Interviewer: The target is a VOC family protein from Ignavibacteria, possibly a single domain of it.

Target sequence: MKNIKLLTSDSFEEVVAWYSKELGEFDVDHQEKGSQALWSKETDDGIFQAATITTIFAPAGKVAIILVKGKTGR

Starting nanobody, numbered sequentially: EVQLVESGGGLVQAGGSLRLFCAASGFTFGDSYDAWLRQAPGKRREWVALINTEGNTLYADSVKDRFTISRDNAKNTVSLQMNSLKPEDTAIYFCARFGIDEPILWGQGTQVTVSS

Designer: All structures and outcomes here are computed predictions, and none has been checked by experiment.

Interviewer: What happens in the first trial, with Tyr33Asn in the binder's CDR1 and Ile104Pro in CDR3?

Designer: The pair is expected to hurt. Tyr33 rests against target Phe57 and Ile66, and Ile104 against target Val68 and Gly70. The variant has no reliable pose, so any loss of hydrophobic contact is an inference.

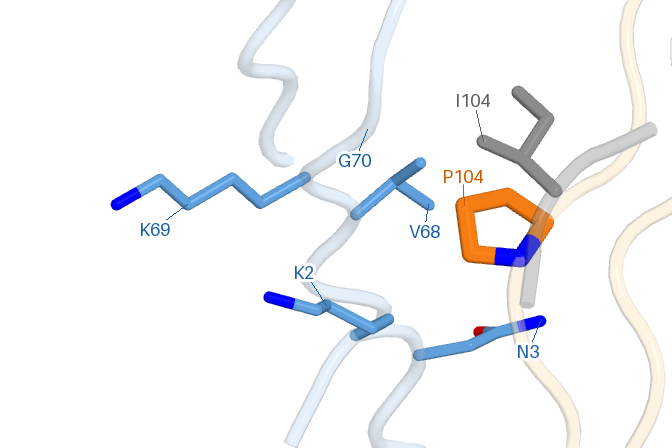
Ile104Pro near target Val68 and Gly70, with the old side chain gray, the new one orange and target residues blue. Each close-up shows one of several predicted models, with close polar atoms joined by dashes; the description keeps to bonds found in a majority of the models.

Interviewer: What about Asn52Met and Tyr59Lys in CDR2?

Designer: That is a predicted loss. In the parent sequence, Asn52 touches target Phe57, and the backbone of Tyr59 hydrogen-bonds to target Gln36. The variant's placement is too uncertain to show why it suffers.

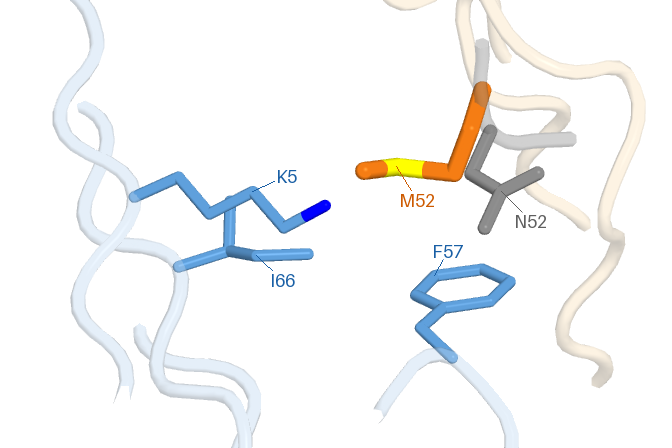
Asn52Met near target Phe57 and Ile66.

Interviewer: And Leu58Ile with Tyr59Leu, also in CDR2?

Designer: Predicted affinity increases, and both carry forward. Ile58 keeps leucine's contacts with target Gln36, Thr54, Ile56 and Phe57 and adds Leu38, perhaps because its branching fits this largely nonpolar patch. Leu59 retains the backbone bond to Gln36. Elsewhere, binder Tyr33 gains a hydrogen bond to target Lys5, and binder Ile104 reaches target Phe48.

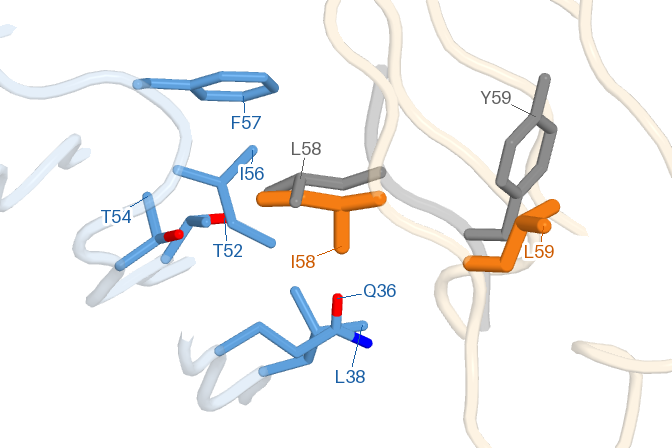
Leu58Ile and Tyr59Leu with target Gln36, Leu38, Thr54, Ile56 and Phe57.

Interviewer: How do Leu50Met and Asn56Asp fare in the same loop?

Designer: They are predicted to boost binding and join the parent sequence. Leu50 touches target Phe57, while the longer, flexible methionine also reaches Ile66. Asp56 sits against Phe57 as asparagine does. The added hydrophobic contact may explain the result, though neither replacement appears alone.

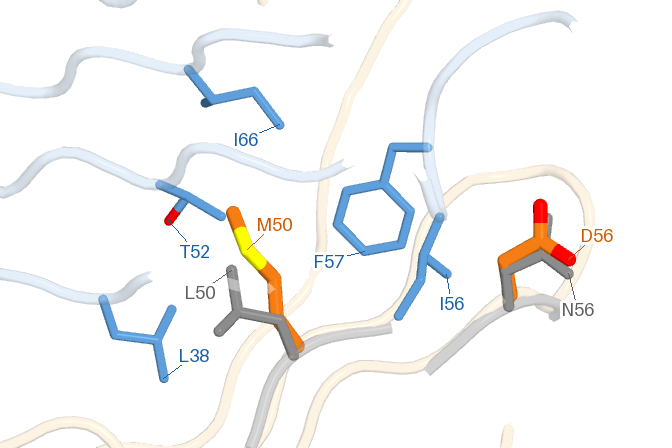
Leu50Met and Asn56Asp near target Phe57 and Ile66.

Interviewer: Suppose Ile58Phe comes with Phe98Met in CDR3?

Designer: Predicted affinity decreases sharply. Ile58 nestles among target Gln36, Leu38, Thr54, Ile56 and Phe57, and Phe98 covers target Val68. A ring at 58 might crowd that patch, but without a dependable pose either replacement could be responsible.

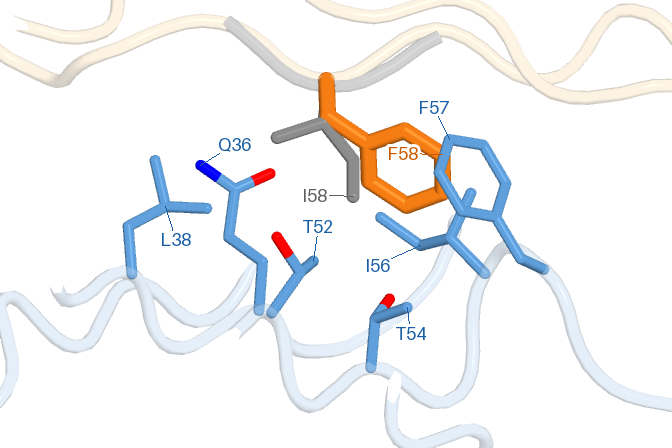
Ile58Phe laid onto the earlier design's pose, with target Gln36, Leu38, Ile56 and Phe57.

Interviewer: And Ile58Phe with Gly99Ala in CDR3?

Designer: This is a large predicted loss, again with no trustworthy pose. The parent's Gly99 bonds to target Asn3 through its backbone. Phe58 is common to both variants, which casts suspicion on its bulk.

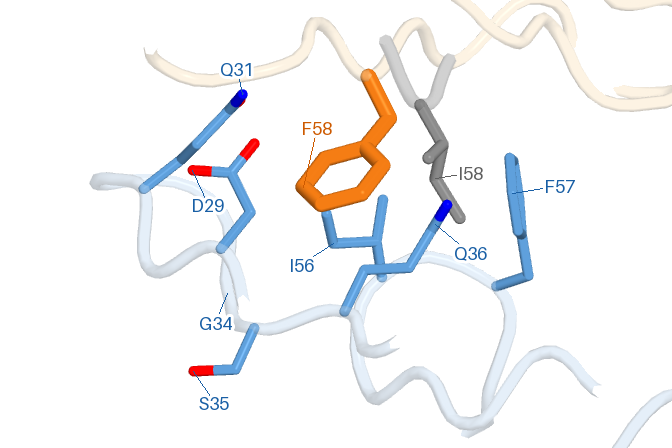
Ile58Phe with target Gln31, Gln36, Ile56 and Phe57.

Interviewer: What does Gly99Ala do alongside Thr57Trp in CDR2?

Designer: The design is predicted to bind far better, and both replacements stay. Binder Trp57 gives up threonine's side-chain hydrogen bond to target Lys33, keeps the backbone one, and lies against that lysine. A broad ring plausibly suits lysine's long carbon chain. Ala99 preserves the bond to target Asn3. The credit cannot be divided, but alanine is tolerated here, pointing further to Phe58 in the previous trial.

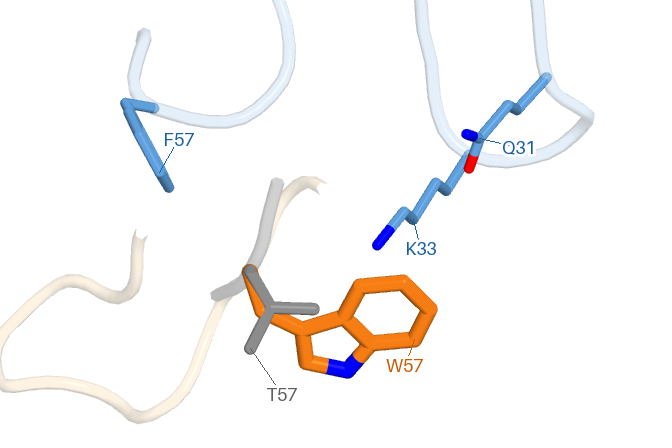
Thr57Trp beside target Gln31, Lys33 and Phe57.

Interviewer: What about Ile100Leu alone, in CDR3?

Designer: It is predicted to diminish binding. Ile100 contacts target Asn3 and Lys5, whereas leucine shifts to Ile4, and binder Glu102 loses its backbone-to-backbone bond with Asn3. Isoleucine's branch near the backbone may help hold the loop in register.

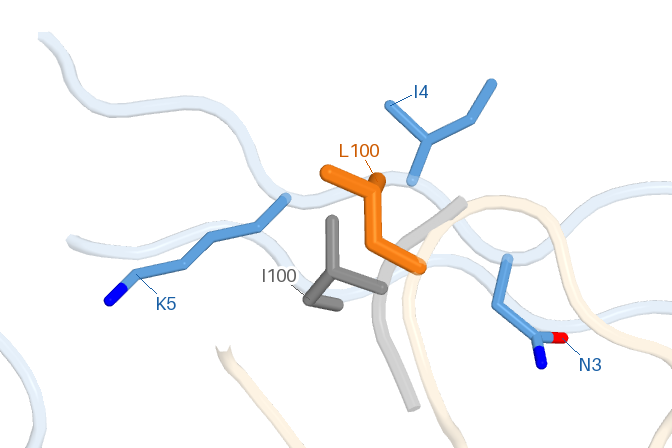
Ile100Leu with target Asn3, Ile4 and Lys5.

Interviewer: How does the binder take Tyr33Lys in CDR1 and Phe98Tyr in CDR3?

Designer: They are expected to hurt badly. Tyr33 hydrogen-bonds to target Lys5 and leans on Lys5, Phe57 and Ile66, while Phe98 meets target Val68. No credible pose emerges, but lysine would bring positive charge near Lys5, and tyrosine a hydroxyl near a nonpolar contact.

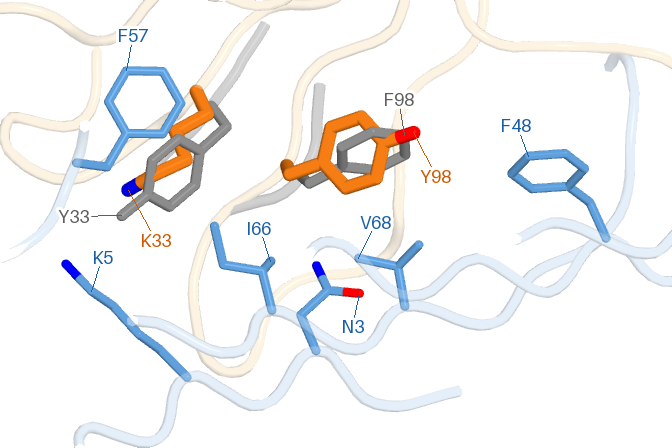
Tyr33Lys and Phe98Tyr near target Lys5, Phe57, Ile66 and Val68.

Interviewer: And Ile51Gly in CDR2 with Ile104Val in CDR3?

Designer: The variant is predicted to bind worse. Position 51 only grazes target Phe57 either way. Ile104 presses on target Val68, Lys69 and Gly70, which the shorter valine merely brushes, and binder Trp57 stops resting against target Lys33. Glycine might also loosen CDR2.

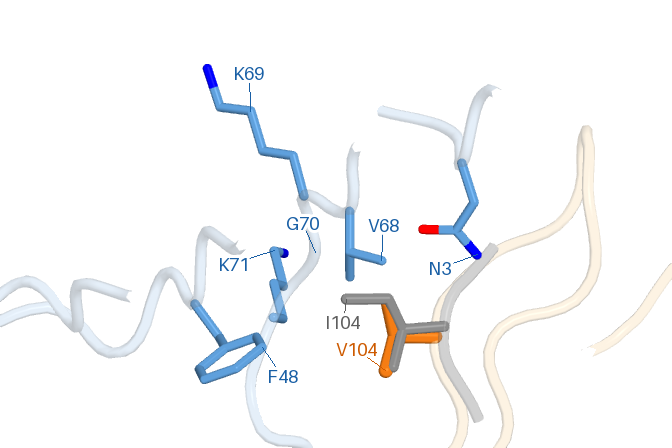
Ile104Val beside target Val68, Lys69 and Gly70.

Interviewer: What does Tyr33Arg do by itself?

Designer: It brings a large predicted loss. With no reliable pose, I can only infer that arginine cannot reproduce tyrosine's fit against target Phe57 and Ile66 or its bond to Lys5. This time position 33 alone is responsible.

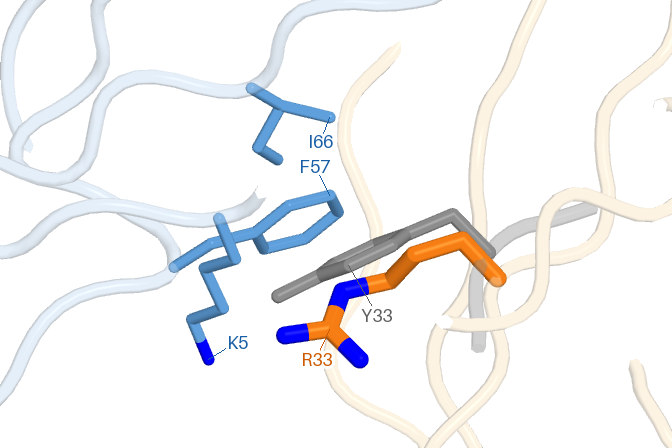
Tyr33Arg near target Lys5, Phe57 and Ile66.

Interviewer: And Tyr33Met, with Glu102Asp in CDR3?

Designer: Predicted affinity decreases steeply. Met33 still touches target Phe57 and Ile66 but loses Lys5. Asp102 drops glutamate's backbone bonds to target Asn3, only skimming it and Met1. Binder Met50 also leaves target Ile66, and binder Ile100 leaves Asn3. Hydrophobicity alone may not suffice at 33, though Asp102 could share the blame.

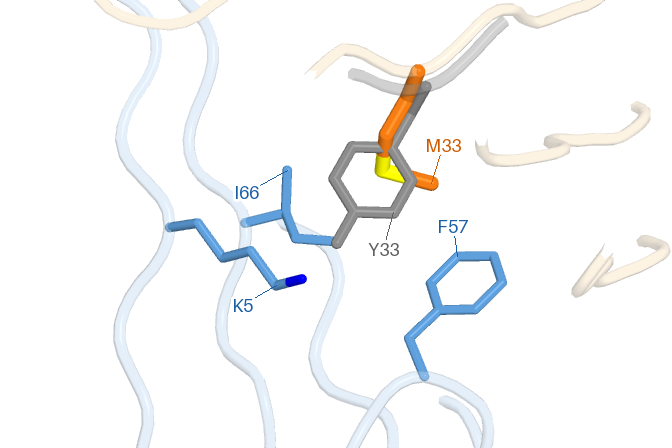
Tyr33Met near target Lys5, Phe57 and Ile66.

Interviewer: What follows from Ile100Ala and Glu102Val in CDR3?

Designer: They are predicted to diminish binding greatly. Alanine loses isoleucine's contact with target Lys5 and hardly reaches Asn3. Val102 still bonds to Asn3, but the backbone-to-backbone pairing disappears, and binder Met50 slips off target Thr52 and Ile66. The loop's grip on the target's N-terminus seems sensitive to these side chains.

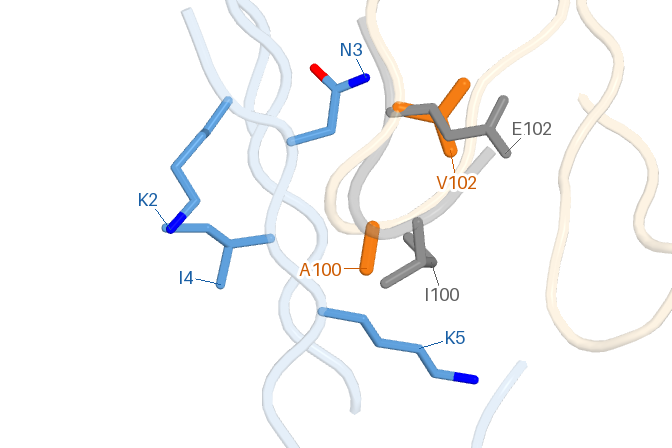
Glu102Val and Ile100Ala with target Asn3, Ile4 and Lys5.

Interviewer: How about Ile58Leu in CDR2 with Asp101Ser in CDR3?

Designer: That pair is expected to hurt. Leu58 keeps target Gln36 and Phe57, trading Ile56 for Leu38 and Thr54. Ser101 maintains aspartate's backbone pairing with target Asn3, but binder Glu102 loses its own, which may matter more than the reshuffle at 58.

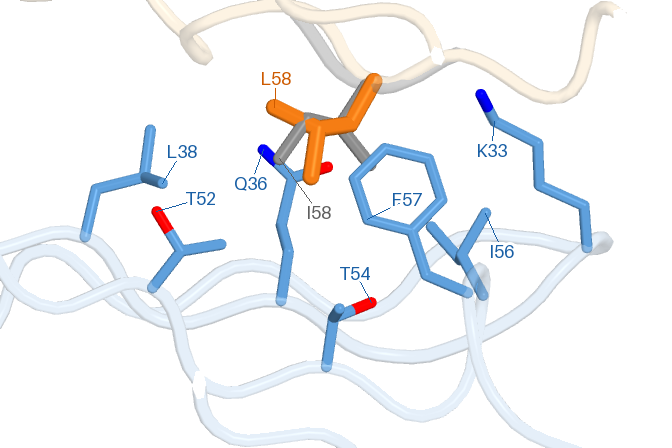
Ile58Leu among target Gln36, Leu38, Thr54, Ile56 and Phe57.

Interviewer: What about Ser32Tyr in CDR1?

Designer: It is expected to help and enters the parent sequence. Neither serine nor tyrosine touches the target consistently, so the contacts offer no explanation.

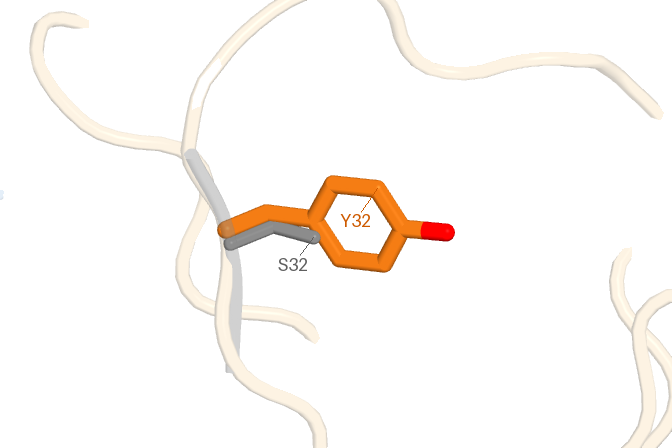
Ser32Tyr, with no target residue close enough to draw.

Interviewer: And Asn52Ile in CDR2?

Designer: The design is predicted to bind much worse. Both residues touch target Phe57. Binder Ile104 gains contact with target Gly70, but binder Asp31 loses its salt bridge to target Lys5, and binder Arg44 and Arg45 no longer nestle against target Glu42 and Phe48, respectively. Small, polar asparagine may support a loop shape that seats the whole binder.

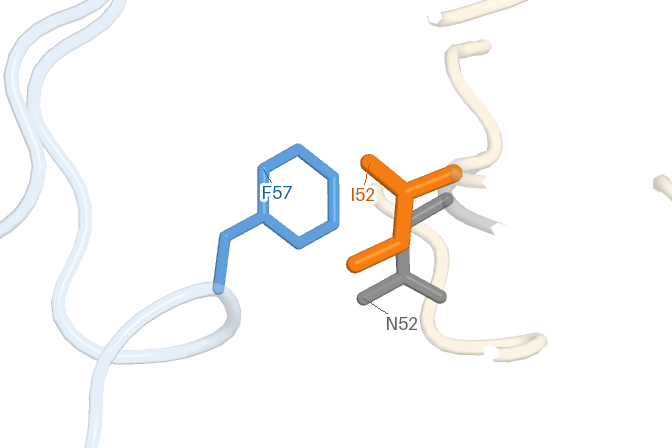
Asn52Ile beside target Phe57.

Interviewer: Which design comes out best overall?

Designer: The one carrying Ser32Tyr, Leu50Met, Asn56Asp, Thr57Trp, Leu58Ile, Tyr59Leu and Gly99Ala. It is predicted to bind far better than the start, with a confidently modelled interface.

Final sequence: EVQLVESGGGLVQAGGSLRLFCAASGFTFGDYYDAWLRQAPGKRREWVAMINTEGDWILADSVKDRFTISRDNAKNTVSLQMNSLKPEDTAIYFCARFAIDEPILWGQGTQVTVSS

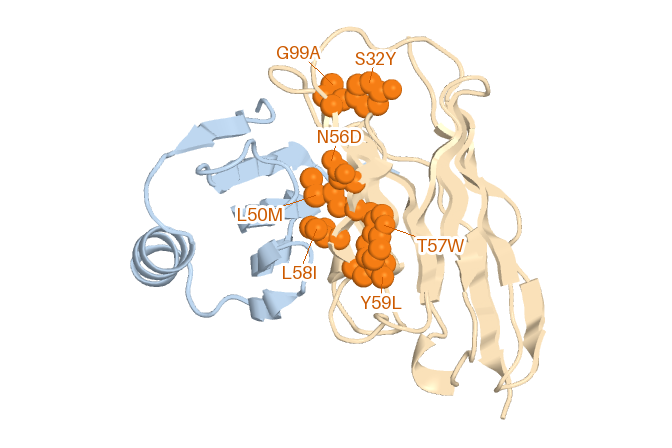
The final complex, with the target pale blue, the binder pale orange and side chains that differ from the start as orange spheres.

Interviewer: So what does this target want from a binder?

Designer: The predictions favor nonpolar cover over target Phe57, Ile66 and Leu38, supplied by binder Tyr33, Met50 and Ile58, with the tyrosine also bonding to target Lys5. They favor tryptophan at binder 57 against target Lys33, although it arrives together with Ala99. In CDR3, they favor backbone bonds to target Asn3, isoleucine at 100, and Phe98 and Ile104 over target Val68.

The framework contributes in the model too, though no trial varies it. Binder Trp47 covers target Leu38, binder Leu37 and Trp106 meet target Phe48, and binder Arg44 and Lys64 form salt bridges with target Asp44 and Asp29, respectively.

The predictions argue against arginine at binder 33, isoleucine at 52 and leucine at 100. From paired replacements, they also caution against other substitutes for Tyr33, a ring at 58, larger nonpolar residues at 52 generally, and shorter side chains at 100, 102 or 104.